# Reworking a minibinder against a peptidoglycan-binding protein

The target is a peptidoglycan-binding protein: MAGTAVLLGGALATAPAALAAPAADTCRGVSTVGLYCGYDPGTKWAEQGSKGAHVKEIQALINETTVYRKASGKRLSVDGDFGPATKAAVTWFQWYYIGESASDGIVGPQTWKELRYGKR

The starting minibinder is: DTEEVKKLTKAEKQALIKKQQDAFAESLSKGFSSKQFVALQRSVMEEFDKKYGISPKNYQALLDLALQ

Folding the sequences together gives this model.
Amino acid sequence: MAGTAVLLGGALATAPAALAAPAADTCRGVSTVGLYCGYDPGTKWAEQGSKGAHVKEIQALINETTVYRKASGKRLSVDGDFGPATKAAVTWFQWYYIGESASDGIVGPQTWKELRYGKR
Amino acid sequence: DTEEVKKLTKAEKQALIKKQQDAFAESLSKGFSSKQFVALQRSVMEEFDKKYGISPKNYQALLDLALQ
């Protein structure tokens, strides 16, 4: 019963988590993955036009584990669509955390390594 | 190097952050390629160096400090 409030795992309008309130963008360290936001534990190549859970993971990692929001004044939609805004955010991430030569807006092995294991 | 990075006042940090946000918005509104984005970031860095005398090699550390 929801009123057991218990929130038995479920909780309702009053508890933020009750109606499946978003816990999806809680990112944490996982020893076999690195930083992980719950969408995709892999490192699949992503670029403008890519779609899927790996793109959601990239978007969440940028939002939640970097200074992107302060630096840009924006928050990425975690929609799994690698559009122009996601490309700009990835280009910024590469420029800020990796270096100018890596700033191509494409998430390959070097960028995944920094997203997963970069110290920040 | 870190001593040079620590020179900014609060107002100067806010100005740098605003410059970064404006550059990002311009890049999106004009559809900049990644190369154009990097060139704009370099231009902002050079403008800030000229205005405040902060060397380009310390710019990333300066931005990191300003974003705290």

All structures and outcomes here are computed from a structural model, and none has been measured.

## Design 1: Phe24Glu, Leu28Tyr, Asp64Gly

The starting binder is the first template. Its Phe24 nestles among target Tyr68, Ser72, Ala88, Ala89 and Trp92, while Leu28, also on helix 2, meets target Lys74, Ala85 and Ala88. Asp64 on helix 4 hydrogen-bonds to target Tyr96.

The design comes out far behind in the prediction, with no reliable binding pose. Burying a charge in place of the Phe24 ring is a plausible cause, though the other changes may contribute.

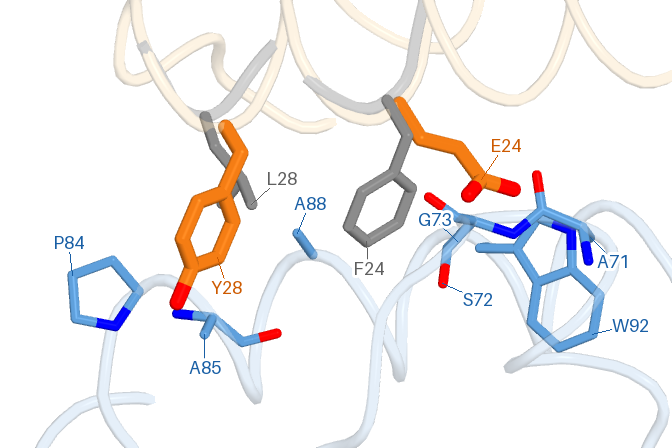
Phe24Glu and Leu28Tyr on the template's pose, with old side chains gray, new ones orange and target residues, including Ala88 and Trp92, blue. The close-ups each come from a single predicted structure, whose polar contacts are dashed; only those that persist from model to model count as bonds in the text.

## Design 2: Phe24Glu, Phe37Leu

Glutamate at 24 is now paired with a change on helix 3, where binder Phe37 rests against target Thr91 and Trp92.

Computed binding drops sharply, and the binder's placement is again uncertain. Removing both rings beside target Trp92 probably strips away important nonpolar packing.

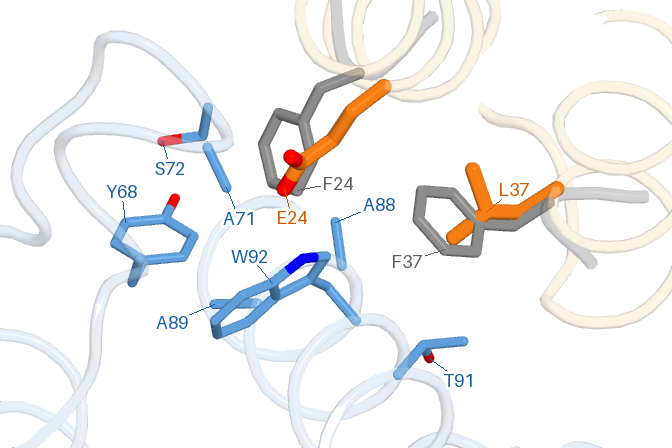
Phe24Glu and Phe37Leu on the template's pose, near target Tyr68, Thr91 and Trp92.

## Design 3: Val38Tyr, Leu63Trp, Leu67Trp

Binder Val38 touches target Glu100, Leu63 lies on target Trp95 and Tyr96, and Leu67 fits among target Val67, Lys70, Ala71 and Tyr96.

Enlarging all three is expected to hurt greatly. No dependable pose emerges, perhaps because the rings crowd surfaces that already fit closely.

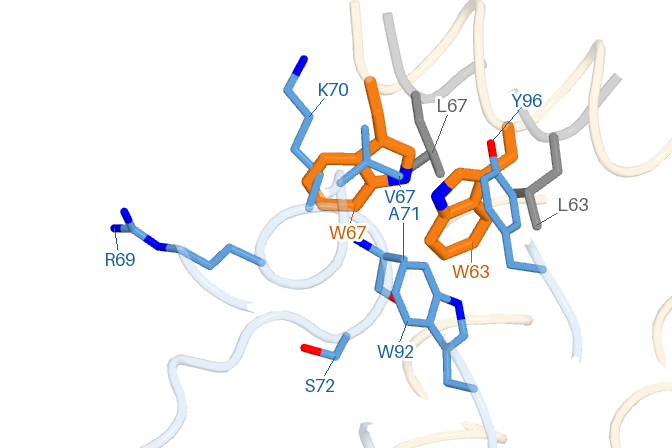
Leu67Trp and Leu63Trp on the template's pose, beside target Val67, Lys70 and Tyr96.

## Design 4: Ala25Asp, Phe32Leu

Neither Ala25 on the binder's helix 2 nor Phe32 in the following loop keeps in contact with the target.

This design is predicted to bind better and becomes the template. Asp25 forms a salt bridge with target Lys74, while Leu32 remains unengaged. The new charge pair is an appealing explanation, but the changes are not tested separately.

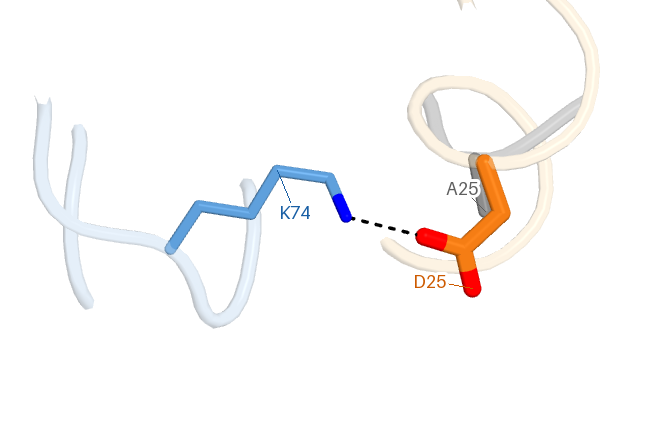
Ala25Asp beside target Lys74.

## Design 5: Asp25Ser, Arg42Glu, Leu67Val

The template's Asp25 and Arg42 form salt bridges with target Lys74 and Glu100, respectively. Its Leu67 touches target Val67, Lys70 and Ala71.

The result is far inferior by the score and has no trustworthy pose. Both bridges are presumably lost, Glu42 may repel target Glu100, and valine has less reach than leucine.

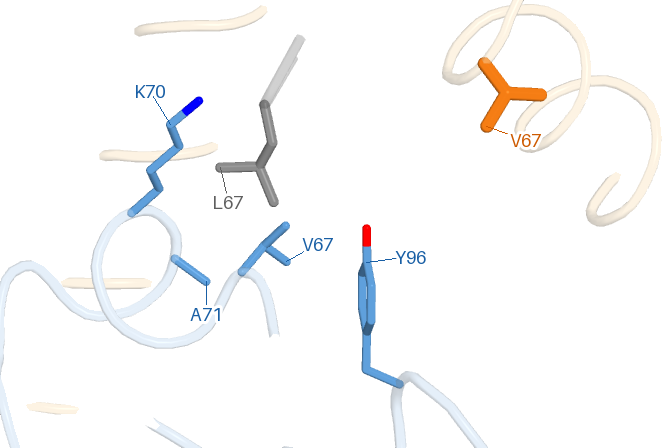
Leu67Val on the template's pose, among target Val67, Lys70, Ala71 and Tyr96.

## Design 6: Gln20Arg, Met45Phe

In the template, Gln20 on helix 2 leans on target Ala71, and Met45 on helix 3 on target Trp95.

Predicted binding is much worse. Arg20 only grazes those target residues, Phe45 finds no lasting partner, and binder Gln60 loses a hydrogen bond to the target's Trp95 backbone. Flexible methionine may follow this surface better than a rigid ring.

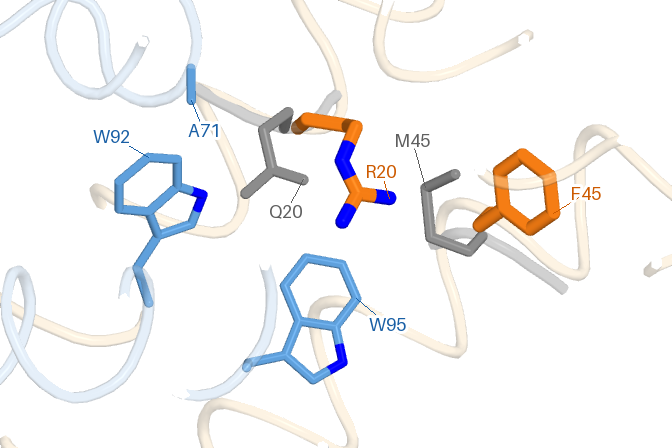
Gln20Arg and Met45Phe with target Ala71, Trp92 and Trp95.

## Design 7: Ile17Arg, Gln20Leu, Leu67Phe

All three binder positions face the same target helix. Ile17 brushes its Lys70 and Ala71, Gln20 touches Ala71, and Leu67 contacts both along with Val67.

The design comes out ahead in the prediction and is the new template. Phe67 keeps leucine's partners and adds target Tyr96, suggesting useful aromatic packing. Leu20 skims target Ala71, and Arg17 lies against target Lys70 despite their like charges. Each change's share of the gain is unknown.

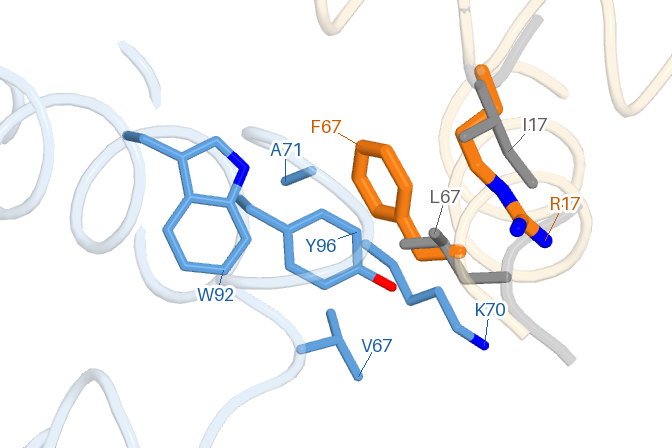
Leu67Phe and Ile17Arg near target Val67, Lys70 and Tyr96.

## Design 8: Leu28Phe, Phe37Tyr, Arg42Lys

Binder Leu28 now touches target Pro84, Phe37 sits on target Thr91 and Trp92, and Arg42 pairs with target Glu100.

Computed binding goes down steeply. Yet the new residues keep those partners, and Phe28 adds target Ala85, so their own contacts do not explain the fall. Binder Phe24 loses target Trp92, hinting that larger neighbours displace it.

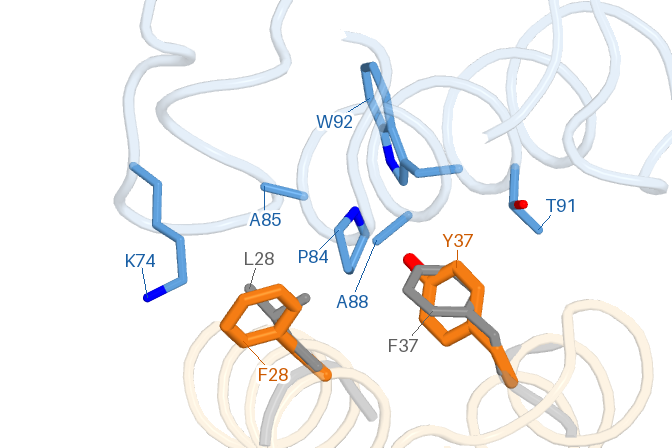
Phe37Tyr and Leu28Phe with target Pro84, Ala85, Thr91 and Trp92.

## Design 9: Gln21Ala, Phe24Tyr, Phe67Tyr

Binder Gln21 hydrogen-bonds to the target's Lys70 backbone and touches its Ser72 and Gly73. Phe24 lies by target Tyr68 and Trp92, and Phe67 by target Lys70 and Tyr96.

The prediction is essentially level, so the template stays. Tyr24 hydrogen-bonds to target Tyr68 and the Ala89 backbone, but Ala21 retains only target Ser72, and Tyr67 lets go of target Lys70. Gains and losses may cancel.

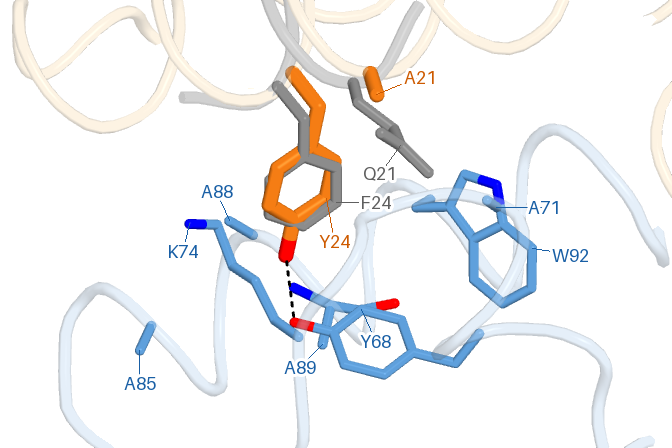
Phe24Tyr and Gln21Ala near target Tyr68, Ala89 and Trp92.

## Design 10: Leu28Ile, Gln41Met, Phe67Ile

The template's Leu28 meets target Pro84, Gln41 meets target Trp95, and Phe67 spans target Val67, Lys70, Ala71 and Tyr96.

By the score, this design is inferior. Ile28 shifts to target Lys74, Ala85 and Ala88, Met41 adds target Trp92, and Ile67 keeps the same partners. Losing the ring at 67 may matter, as may binder Phe37 parting from target Trp92.

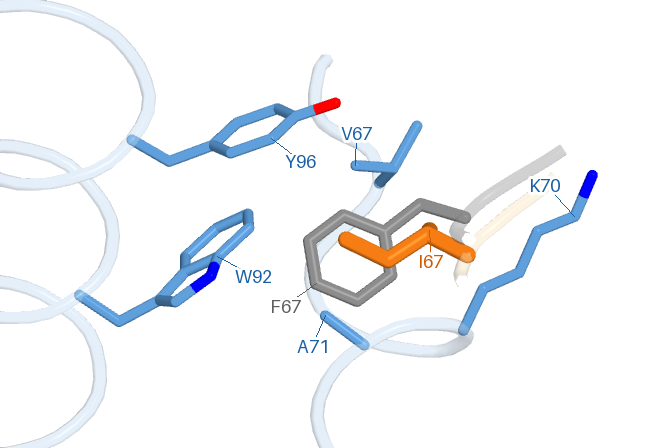
Phe67Ile among target Val67, Lys70, Ala71 and Tyr96.

## Design 11: Phe24Ser, Ser34His

Binder Phe24 contacts target Tyr68, Ser72, Ala88 and Trp92. Ser34 on helix 3 hydrogen-bonds to target Thr91 and the Asp104 backbone.

The pair is expected to hurt badly, and the model cannot place the binder with confidence. Serine probably leaves a cavity at 24, while histidine may be too bulky for the polar niche at 34.

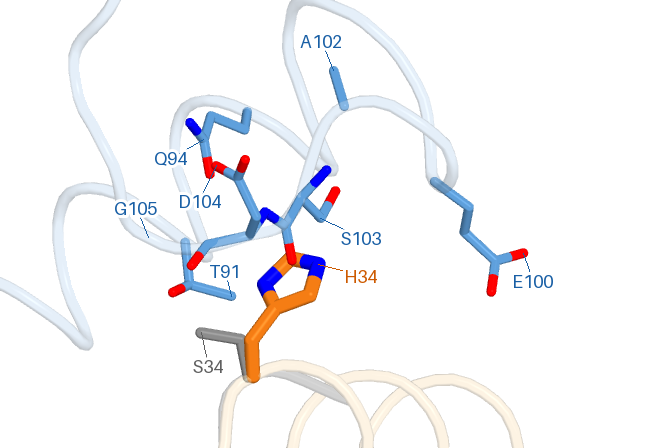
Ser34His on the template's pose, near target Thr91 and Asp104.

## Design 12: Arg17Ile, Asp25Ala, Phe67Leu

Three binder positions return to their starting residues. Arg17 touches target Lys70, Asp25 pairs with target Lys74, and Phe67 lies between target Val67 and Tyr96.

The design falls behind in the prediction. Ile17 and Ala25 scarcely reach their lysines, although Leu67 keeps the ring's partners. The missing salt bridge may contribute, along with a lost hydrogen bond between the binder's Gln68 backbone and target Lys70.

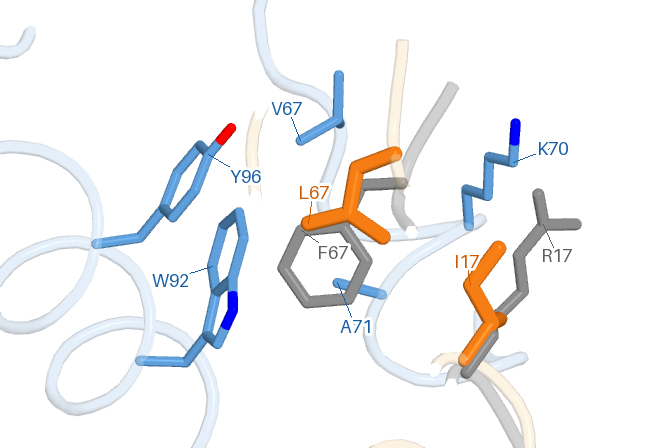
Phe67Leu and Arg17Ile beside target Val67, Lys70 and Tyr96.

## Design 13: Ser34Glu, Val38Met, Gln41Met

Along the binder's helix 3, Ser34 bonds to target Thr91 and Asp104, Val38 touches target Trp95 and Glu100, and Gln41 shares that tryptophan.

This version is predicted to bind far worse, with no pose firm enough to interpret. One suspect is Glu34, which would bring bulk and negative charge close to target Asp104.

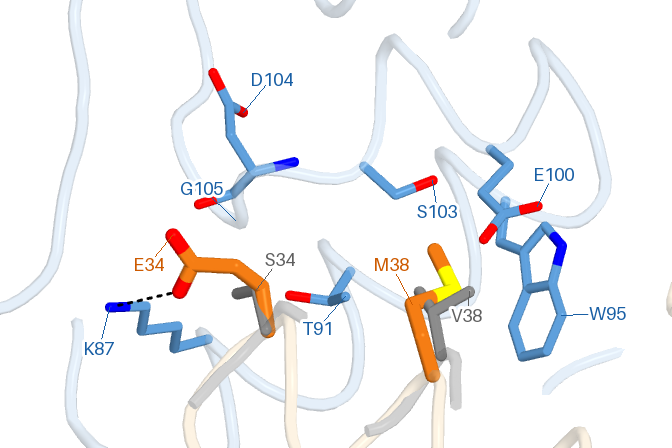
Ser34Glu and Val38Met with target Thr91, Trp95, Glu100 and Asp104.

## Design 14: Gln60Leu, Phe67Trp

On the binder's helix 4, Gln60 and Phe67 both touch target Tyr96, and Phe67 also covers target Val67, Lys70 and Ala71.

A large drop in computed binding follows. Trp67 retains only target Lys70, and Leu60 hardly reaches target Tyr96. Tryptophan seems too large for the space that phenylalanine fills.

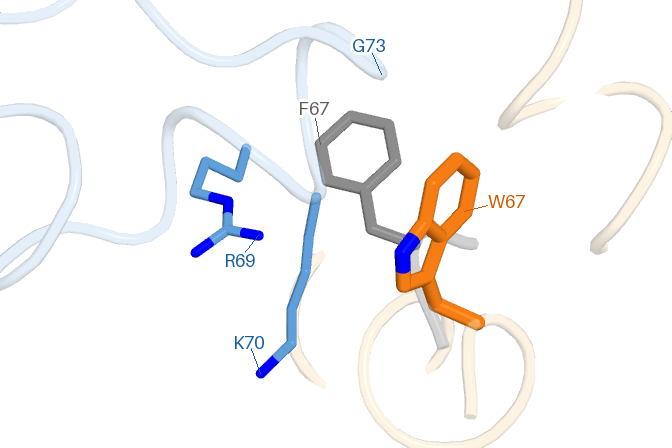
Phe67Trp, with the template laid onto the new pose, near target Arg69, Lys70 and Gly73.

## Design 15: Phe24Leu, Leu28Tyr

Binder Phe24 sits among target Tyr68, Ser72, Ala88 and Trp92. One helical turn away, Leu28 touches target Pro84.

The prediction puts this design far behind. Leu24 loses target Tyr68, while Tyr28 hydrogen-bonds to it and meets target Lys74, Ala85 and Ala88. These additions apparently cannot replace a ring at 24, or the bulk at 28 carries its own cost.

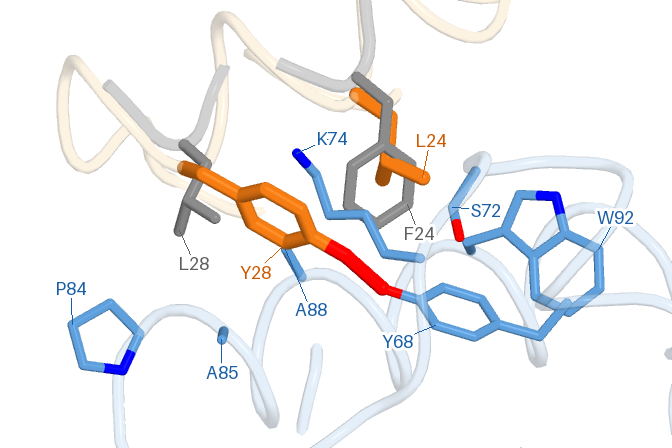
Phe24Leu and Leu28Tyr with target Tyr68, Lys74, Ala88 and Trp92.

## Design 16: Ser27Ala, Tyr52His, Tyr59Met

These binder residues sit on helices 2, 3 and 4, respectively, and none has a persistent target contact in the template.

The design is superior by the score and takes over as template. The new residues also stay off the target, so direct contacts offer no explanation. Alanine may stabilize helix 2, where Phe24 gains target Ala89 and Leu28 regains target Lys74.

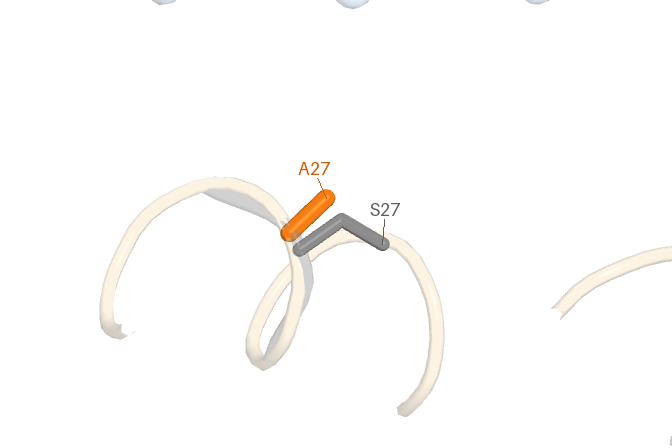
Ser27Ala, with no target residue near enough to draw.

## Design 17: Val38His, Asp64Ile, Phe67Asn

Binder Val38 touches target Glu100, Asp64 hydrogen-bonds to target Tyr96, and Phe67 fills the site beside that tyrosine.

Together the changes are expected to hurt severely, and the pose is unresolved. Isoleucine's side chain cannot hydrogen-bond, and small, polar asparagine is probably a poor substitute for the ring.

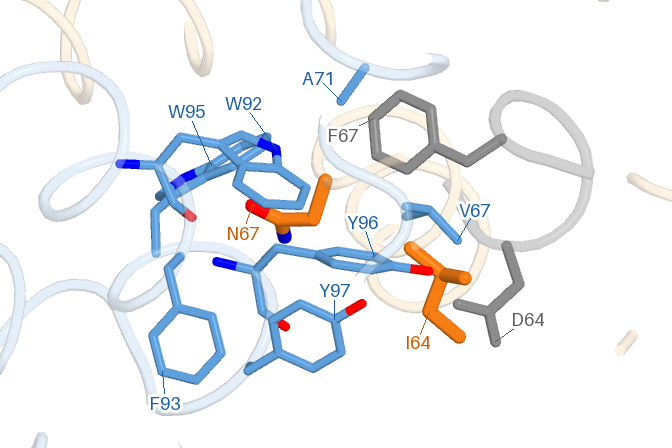
Phe67Asn and Asp64Ile on the template's pose, near target Val67, Trp95 and Tyr96.

## What the predictions favor

Design 16 is the best overall and is predicted to bind far better than the start. It carries Ala25Asp and Phe32Leu from design 4, Ile17Arg, Gln20Leu and Leu67Phe from design 7, and its own Ser27Ala, Tyr52His and Tyr59Met.

Its sequence is: DTEEVKKLTKAEKQALRKKLQDAFDEALSKGLSSKQFVALQRSVMEEFDKKHGISPKNMQALLDLAFQ

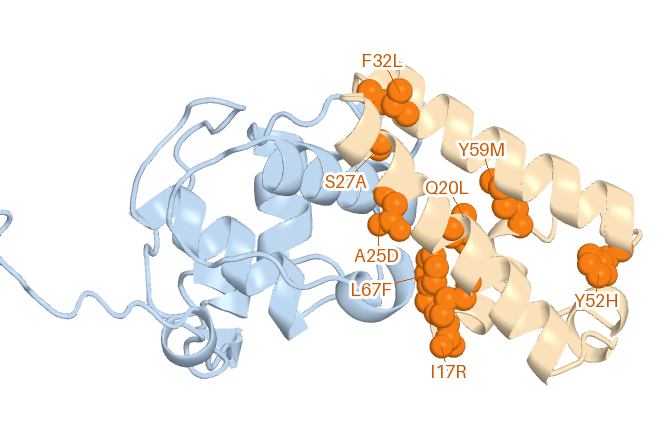
The final complex, with the target pale blue, the binder pale orange and the changed side chains as orange spheres.

Because changes come in groups, preferences at single positions are inferences. The predictions favor two aromatic anchors on the binder: Phe24 between target Tyr68 and Trp92, and Phe67 between target Val67 and Tyr96. Tyrosine appears tolerable at both. Binder Phe37 adds packing at target Thr91, while Gln41, Met45 and Leu63 cover target Trp95.

Around these, the predictions favor complementary charges, with binder Asp25 facing target Lys74 and Arg42 facing target Glu100. Hydrogen bonds join binder Gln21 to the target's Lys70 backbone, small Ser34 to target Thr91 and Asp104, and Asp64 to target Tyr96.

On the binder, the predictions argue against losing the ring at 24, adding one at 28, enlarging 34 or 38, reversing the charge at 42, and placing either tryptophan or a small side chain at 67.